Researcher: The target is a DUF4145 domain-containing protein from Pseudonocardia.

Target sequence: MTYSKRIETMRVIAGGHPSLSQSNKIQAIYGEFNSIKSCFRRKGAAGWLLSVLYTTRALDTCLSEIISSKHWTPKGAALGGYLKELEARAVLTAVERQLYQATVVKKRNRYMHEAGATPSNVEADRILTDMHACFVIVTSRV

Starting minibinder: GLTADEQYPAQTRQNQLDFLFFLRVAAIALAAIARDIAEIRRMPEGDAERAGKIANVRQNIANIERAPAGQKRDMIDFVRQYPRDKRREARRQ

Folding the sequences together gives this model.
């Protein structure tokens, strides 16, 4: 699946999912999806670092809105805490939570803290792929 | 044994699986749209939230229509490519 198709399927899911479509942040969520797509479209010059930051911020916002819509208390204020809350609610298995913690959260944290670290186009696409899988799985279960 | 379609490049099979995945996602979204339309029809015309629900339905329809265009292009390219691949395969045999 191409990056463009991943973005467009997430847009359709977000618009059809009550926790996201009825959120006052739905337009911001669409904006994040547009930003990710723009970063991938502008190959080489766009900065793969920006694509990772937008990808992970989009997931953070979506999971935050889902958790808020369910009136759940997140286990922390960041993406890792949202994944733990979704595990506690049996939305994610322990294996799934550990997977997305490693493939999305840890990689975002690396690029936020390690000066000079820049993802390749292959790594940026892999992070988007894992983010998309997490988004699809969570939205299919809540 | 394996048929020629089973040995067709993994990219073509992946495009078909991606399209079927999108159809499933769109069907779920269309069901949600139908529910929203039913709710709108029950709302008084003066309801302040009615216009917002209509705008949300319009956005959801646009999201679905936007996505199939890219998927349709991939399927058209597959159909155009397939006869050439079958002719090329036949010449080698």
């Amino acid at each position: 699946m191409t990056y463009s198709k991943r973005i467009e399927t997430m847009r359709v899911i977000a618009g059809g999912h009550p926790s996201l479509s009825q959120s006052n942040k739905i337009q911001a969520i669409y904006g994040e999806f547009n930003s990710i797509k723009s970063c991938f479209r502008r190959k080489g010059a766009a900065g793969w670092l920006l694509s990772v930051l937008y990808t992970t911020r989009a997931l953070d916002t979506c999971l935050s809105e889902i958790i808020s819509s369910k009136h759940w208390t997140p286990k922390g204020a960041a993406l890792g805490g949202y994944l733990k809350e979704l595990e506690a609610r049996a939305v994610l298995t322990a294996v799934e939570r550990q997977l997305y913690q490693a493939t999305v959260v840890k990689k975002r944290n690396r690029y936020m803290h390690e000066a000079g670290a820049t993802p390749s186009n292959v790594e940026a696409d892999r992070i988007l792929t894992d983010m998309h899988a997490c988004f699809v799985i969570v939205t299919s279960r809540v | 044994g394996l048929t020629a379609d089973e040995q067709y490049p993994a990219q073509t099979r992946q495009n078909q699986l991606d399209f079927l995945f999108f159809l499933r996602v769109a069907a779920i979204a269309l069901a949600a749209i139908a529910r929203d339309i039913a709710e709108i029809r029950r709302m008084p015309e003066g309801d302040a939230e009615r216009a917002g629900k209509i705008a949300n339905v319009r956005q959801n329809i646009a999201n679905i229509e936007r996505a199939p265009a890219g998927q349709k292009r991939d399927m058209i390219d597959f159909v155009r490519q397939y006869p050439r691949d079958k002719r090329r395969e036949a010449r080698r045999q």

Modeller: All structures and outcomes here come from computation, not from measurement.

Researcher: The first trial is N60Q/N63S, in the binder's second helix. N60 hydrogen-bonds to the backbone of target G15, while N63 bonds to the target's Y30 and R11 backbone and touches its V12. What happens?

Modeller: The modelled interaction gets weaker, with no reliable placement of the binder. Backbone hydrogen bonds depend on reach, so lengthening one side chain and shortening the other may spoil them, though neither substitution is tested alone.

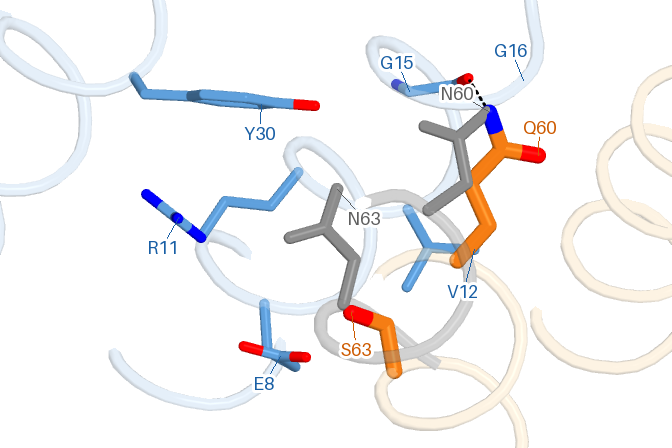
N60Q/N63S near target R11, V12, G15 and Y30, with old side chains gray, new ones orange and target residues blue. In every panel, a dashed line is a polar contact in that particular model; a bond that most other predictions lack is treated as absent in the text.

Researcher: What about I64Y? Binder I64 rests against target V12.

Modeller: It underperforms the starting design in silico, and its pose is uncertain. A large ring with a hydroxyl probably suits this small hydrophobic contact less well than isoleucine.

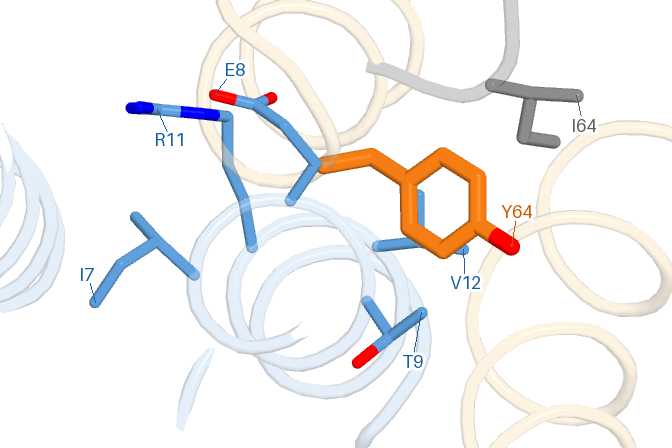
I64Y overlaid on the earlier pose, near target E8, R11 and V12.

Researcher: R35A removes an arginine in the binder's first helix that has no steady contact with the target. Does it matter?

Modeller: The modelled interaction weakens, and no dependable complex emerges. The contacts don't explain why.

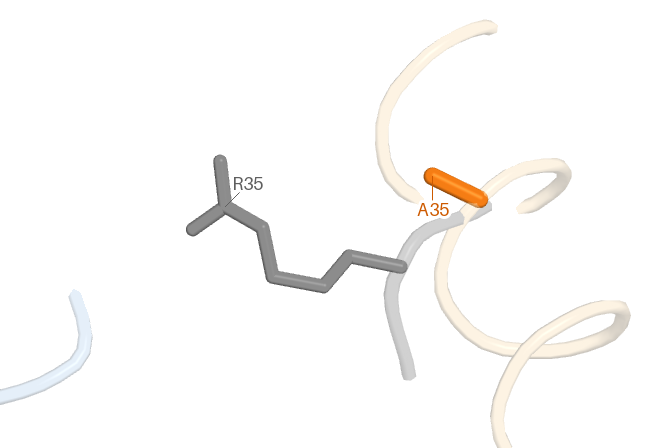
R35A overlaid on the earlier pose, with no target residue close enough to draw.

Researcher: How does Q14L/V25T/D74W fare? Binder Q14 has no regular partner, V25 sits against target V12 and I13, and D74 forms a salt bridge with target K5.

Modeller: This variant underperforms in silico and cannot be placed with confidence. Threonine brings a hydroxyl to a hydrophobic patch, and tryptophan removes a charge that paired with lysine. Either could hurt, but the three effects can't be separated.

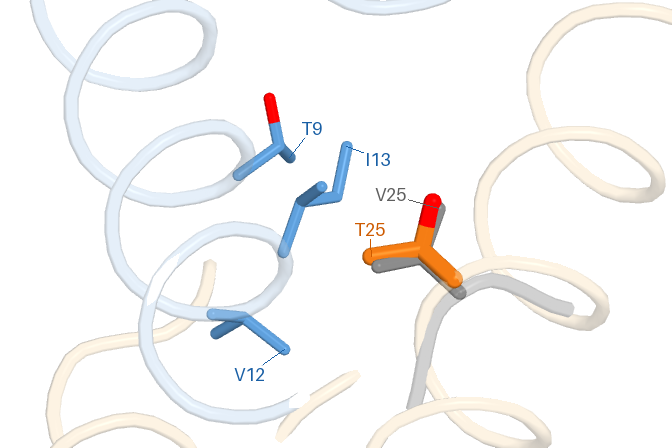
V25T beside target T9, V12 and I13.

Researcher: And D18E/F22W/R66W? Binder D18 hydrogen-bonds to the backbone of target M1, F22 touches target T9, and R66 pairs with target E8, close to the target's positive R11 and K37.

Modeller: The modelled interaction gets weaker, leaving the new contacts unclear. Losing the salt bridge may outweigh any relief from charge repulsion, or the larger side chains may crowd the interface.

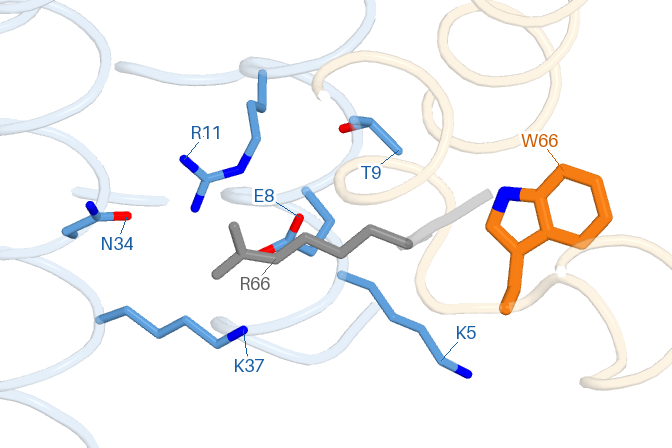
R66W overlaid on the earlier pose, near target E8, R11 and K37.

Researcher: N63E changes only the asparagine that bonds to the target's Y30 and R11 backbone. What is the result?

Modeller: It underperforms in silico, with no trustworthy pose. An acid near arginine might look attractive, but the original bond goes to the backbone. Glutamate is longer and cannot donate a hydrogen bond as an amide does, which may be the problem.

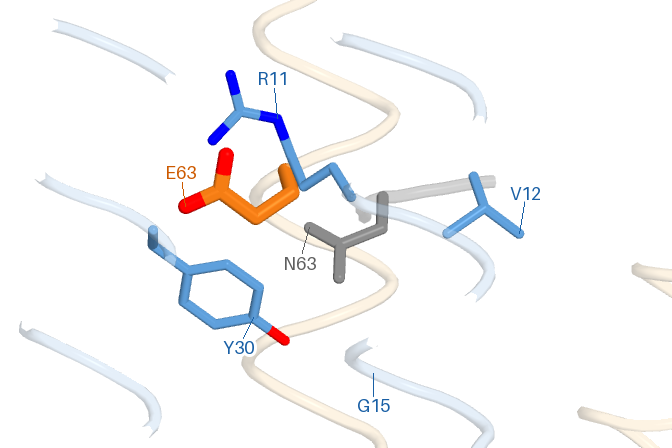
N63E overlaid on the earlier pose, beside target R11, V12 and Y30.

Researcher: What does Q14R do, given that binder Q14 makes no lasting contact?

Modeller: It weakens the modelled interaction and leaves the binder's position in doubt. No lost contact accounts for that.

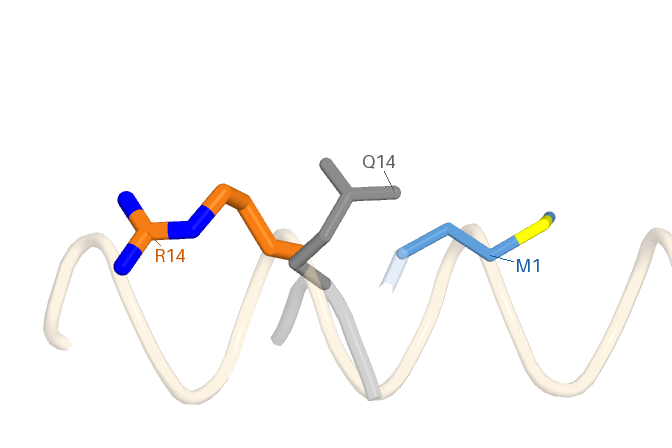
Q14R near target M1.

Researcher: In A32G/E49K/Q71N, binder A32 touches target G16, E49 has no steady partner, and Q71 lies against target K5. How does that compare?

Modeller: It performs about the same in silico and isn't carried forward. G32 gives up its contact, K49 makes none, and N71 still reaches target K5. A shorter amide seems tolerable there.

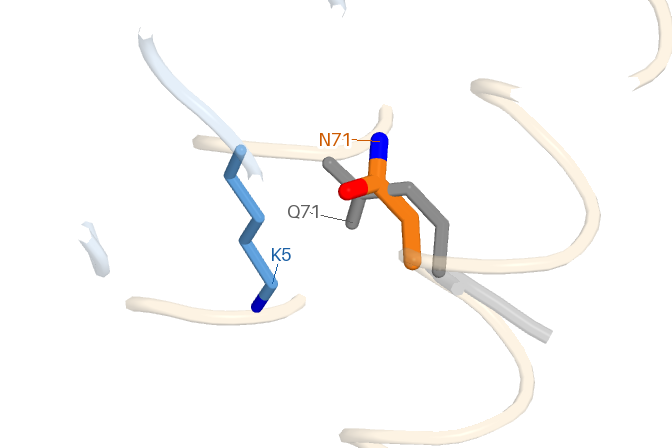
Q71N beside target K5.

Researcher: What about D18I/F21Y? Binder D18 bonds to the backbone of target M1, and F21 nestles among target M1, T9, H132 and V136.

Modeller: The pair underperforms in silico, and the predicted arrangement is unreliable. Isoleucine's side chain cannot hydrogen-bond, and tyrosine's hydroxyl may fit poorly among the ring's neighbours. Either could be responsible.

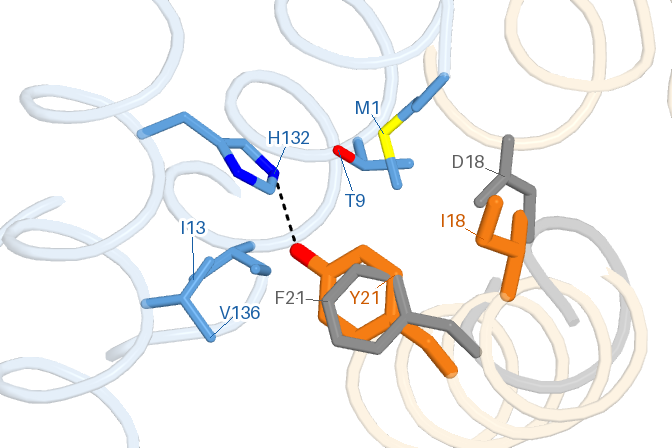
D18I/F21Y among target M1, T9, H132 and V136.

Researcher: N60D replaces the binder amide that bonds to the backbone of target G15. What follows?

Modeller: A weaker modelled interaction, without a settled pose. Aspartate is nearly the same size but lacks a hydrogen-bond donor, and a backbone carbonyl would be a poor partner for its negative charge. That is a plausible cause.

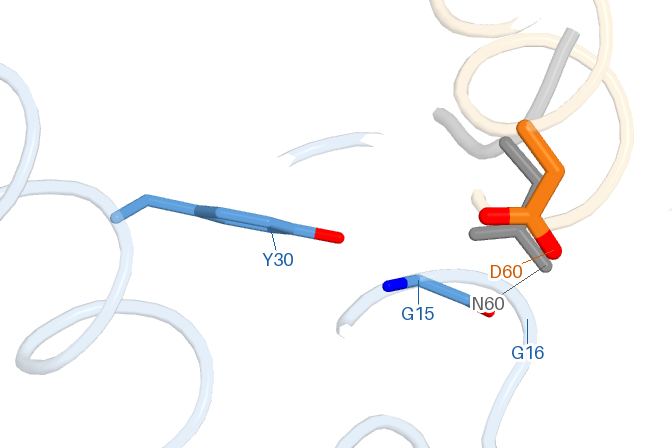
N60D overlaid on the earlier pose, near target G15, G16 and Y30.

Researcher: And Q59W/D74Q? Binder Q59 leans on target Y30, and D74 pairs with target K5.

Modeller: It underperforms in silico, with no convincing placement, so the starting design is still the running best. Tryptophan may be too bulky, or the loss of the salt bridge may be costly.

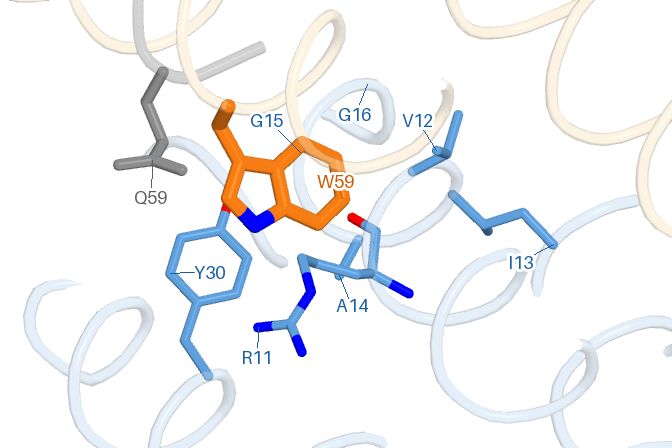
Q59W overlaid on the earlier pose, near target R11, G15 and Y30.

Researcher: In V25I/A32S/R42K, binder V25 touches target V12 and I13, A32 touches target G16, and R42 has no regular partner. How does it do?

Modeller: The modelled interaction gets much stronger, and this becomes the running best. I25 keeps both contacts and also reaches target T9, while S32 hydrogen-bonds to the backbone of target G16. Elsewhere, target K5 gains a hydrogen bond from binder N15 and a salt bridge with binder D18. K42 makes no steady contact. Fuller hydrophobic packing and the new polar bonds probably help, but no single substitution can take the credit.

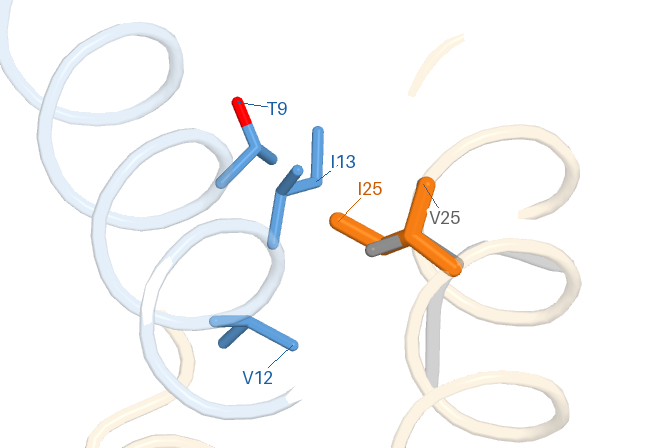
V25I against target T9, V12 and I13.

Researcher: On that design, what does P68Y do? Binder P68 sits in the second helix without a steady target contact.

Modeller: It outperforms the running best in silico by a wide margin and is kept. Y68 has no steady contact either, though binder A67 now touches target E8, and binder S32 loses its hydrogen bond. Proline disrupts helical hydrogen bonding, so replacing it may let the helix sit better. The gain may owe little to tyrosine itself.

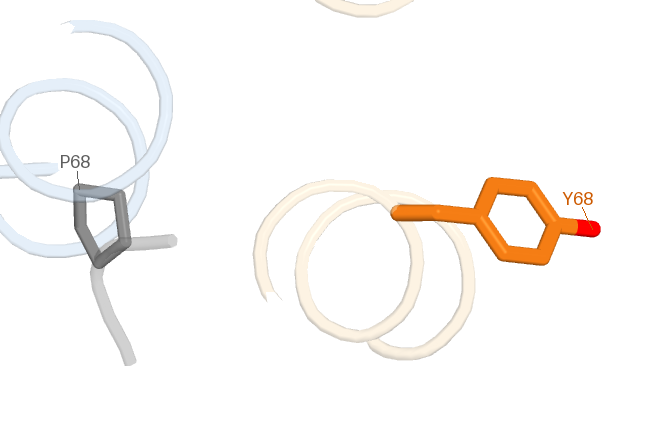
P68Y with the old binder overlaid on the new pose, and no target residue close enough to draw.

Researcher: What about A29P/S32N? Binder A29 only grazes target V12 and G16, and S32 rests on that same glycine.

Modeller: The modelled interaction is essentially unchanged, so neither is kept. P29 touches target G16, and N32 bonds to its backbone. Proline's cost to the helix might offset those contacts, or they may simply add little.

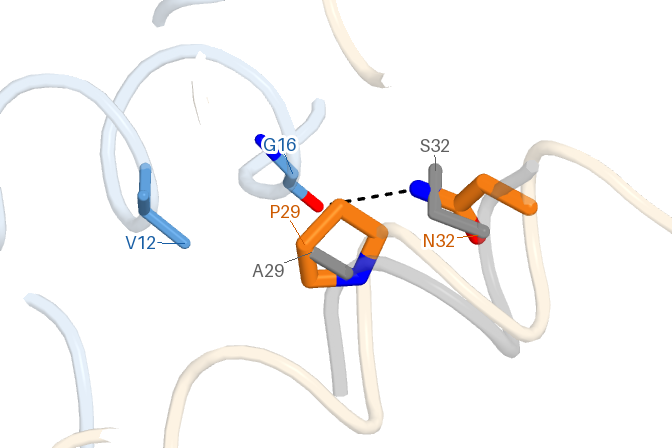
A29P/S32N beside target V12 and G16.

Researcher: In N60R/F78N, binder N60 bonds to the backbone of target G15, while F78 has no consistent contact. What is the outcome?

Modeller: The modelled interaction gets stronger, and both substitutions join the running best. R60 keeps the backbone bond and extends to target S21, while N78 has no steady partner. Binder D36, N56 and Q59 gain hydrogen bonds to the target's Q22, S21 backbone and Q27, respectively. Binder N63 loses its bond to target R11 and its contact with target V12. Arginine may suit the site as a long, positive donor where aspartate did not, although F78N could contribute.

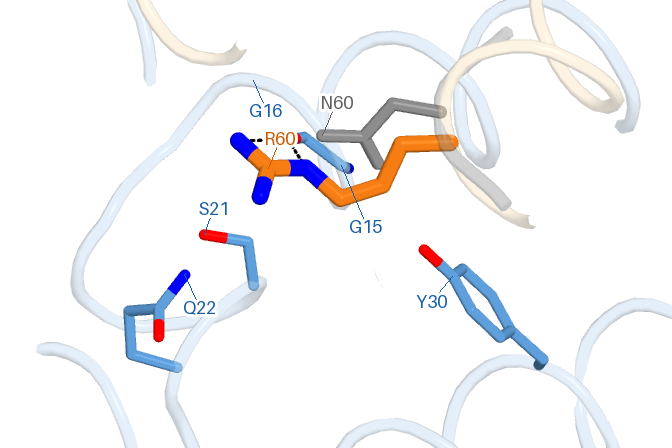
N60R near target G15, S21 and Q22.

Researcher: And Q59E? Binder Q59 now hydrogen-bonds to target Q27 and lies against target Y30.

Modeller: It roughly ties in silico, so glutamine stays. E59 preserves both contacts, suggesting that shape and the ability to accept a hydrogen bond matter more here than charge.

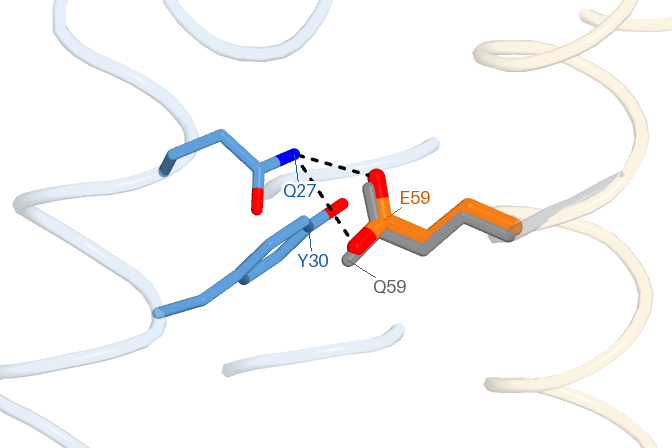
Q59E beside target Q27 and Y30.

Researcher: How about N15Q/D18S/Q59S? Binder N15 bonds to target K5, D18 forms a salt bridge with that lysine and touches target M1, and Q59 meets target Q27 and Y30.

Modeller: It underperforms heavily in silico and is dropped. Q15 has no steady contact, S18 only brushes target K5, and S59 scarcely reaches target Y30. Binder A67 and Q71 also lose their contacts with target E8 and K5. Loosening both helices at once probably explains the size of the loss.

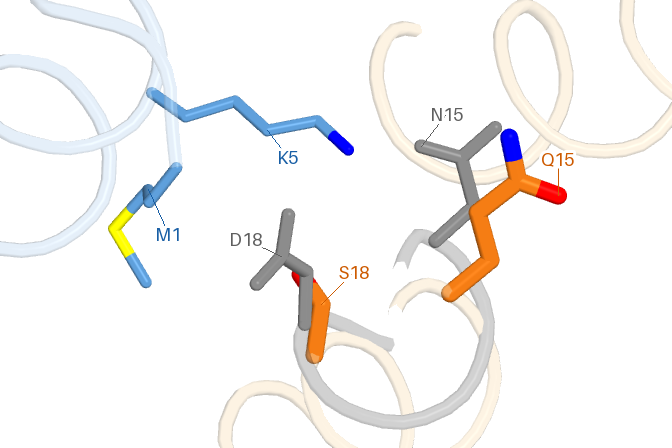
N15Q/D18S near target M1 and K5.

Researcher: What does Q71F do, where binder Q71 lies against target K5?

Modeller: The modelled interaction holds about level, and the substitution isn't kept. F71 touches target K5 and T9, and the backbone of binder G70 bonds to that lysine. However, binder N15 and D18 lose their hold on it, so the gains and losses may cancel.

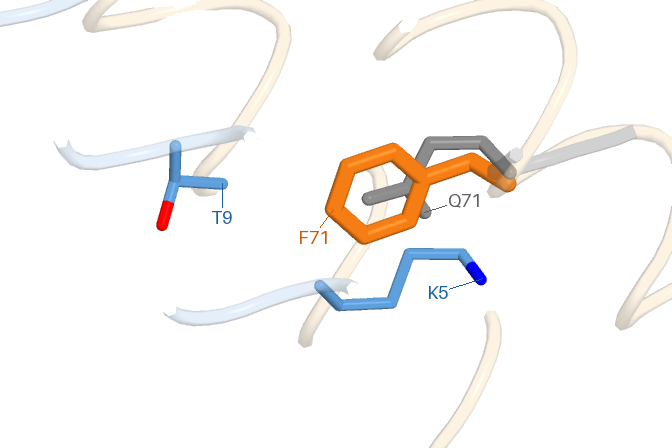
Q71F beside target K5 and T9.

Researcher: Which design is best overall?

Modeller: The one carrying V25I/A32S/R42K/N60R/P68Y/F78N. It far outperforms the start in silico, and its interface is predicted with confidence.

Final sequence: GLTADEQYPAQTRQNQLDFLFFLRIAAIALASIARDIAEIRKMPEGDAERAGKIANVRQRIANIERAYAGQKRDMIDNVRQYPRDKRREARRQ

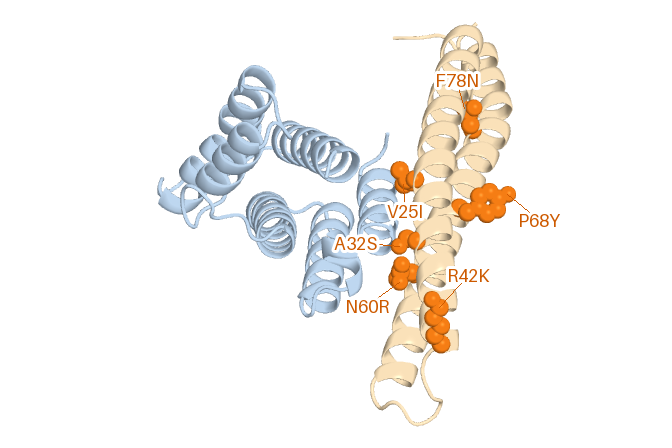
The final complex, with the target pale blue, the binder pale orange and side chains that differ from the start as orange spheres.

Researcher: What does this target want from a binder?

Modeller: The predictions favor a hydrophobic centre. Aromatic F21 meets target M1, T9, H132 and V136, I25 covers target T9, V12 and I13, and aliphatic I64 rests on target V12.

Around that centre, they favor complementary charges and hydrogen bonds. The binder's acidic D18 and D74 and amide N15 engage target K5, while binder R66 pairs with target E8. A long donor at binder position 60 reaches the backbone of target G15, glutamine or glutamate at 59 meets target Q27 and Y30, and binder N63 bonds to that tyrosine.

On the binder, the predictions argue against proline at 68, acids at 60 or 63, tyrosine at 64, and stripping the polar contacts at 15, 18 and 59 together. Evidence from combined substitutions is less specific, and the starting design loses its predicted pose even after changes at positions without steady contacts, so some early losses may reflect a fragile interface as much as local chemistry.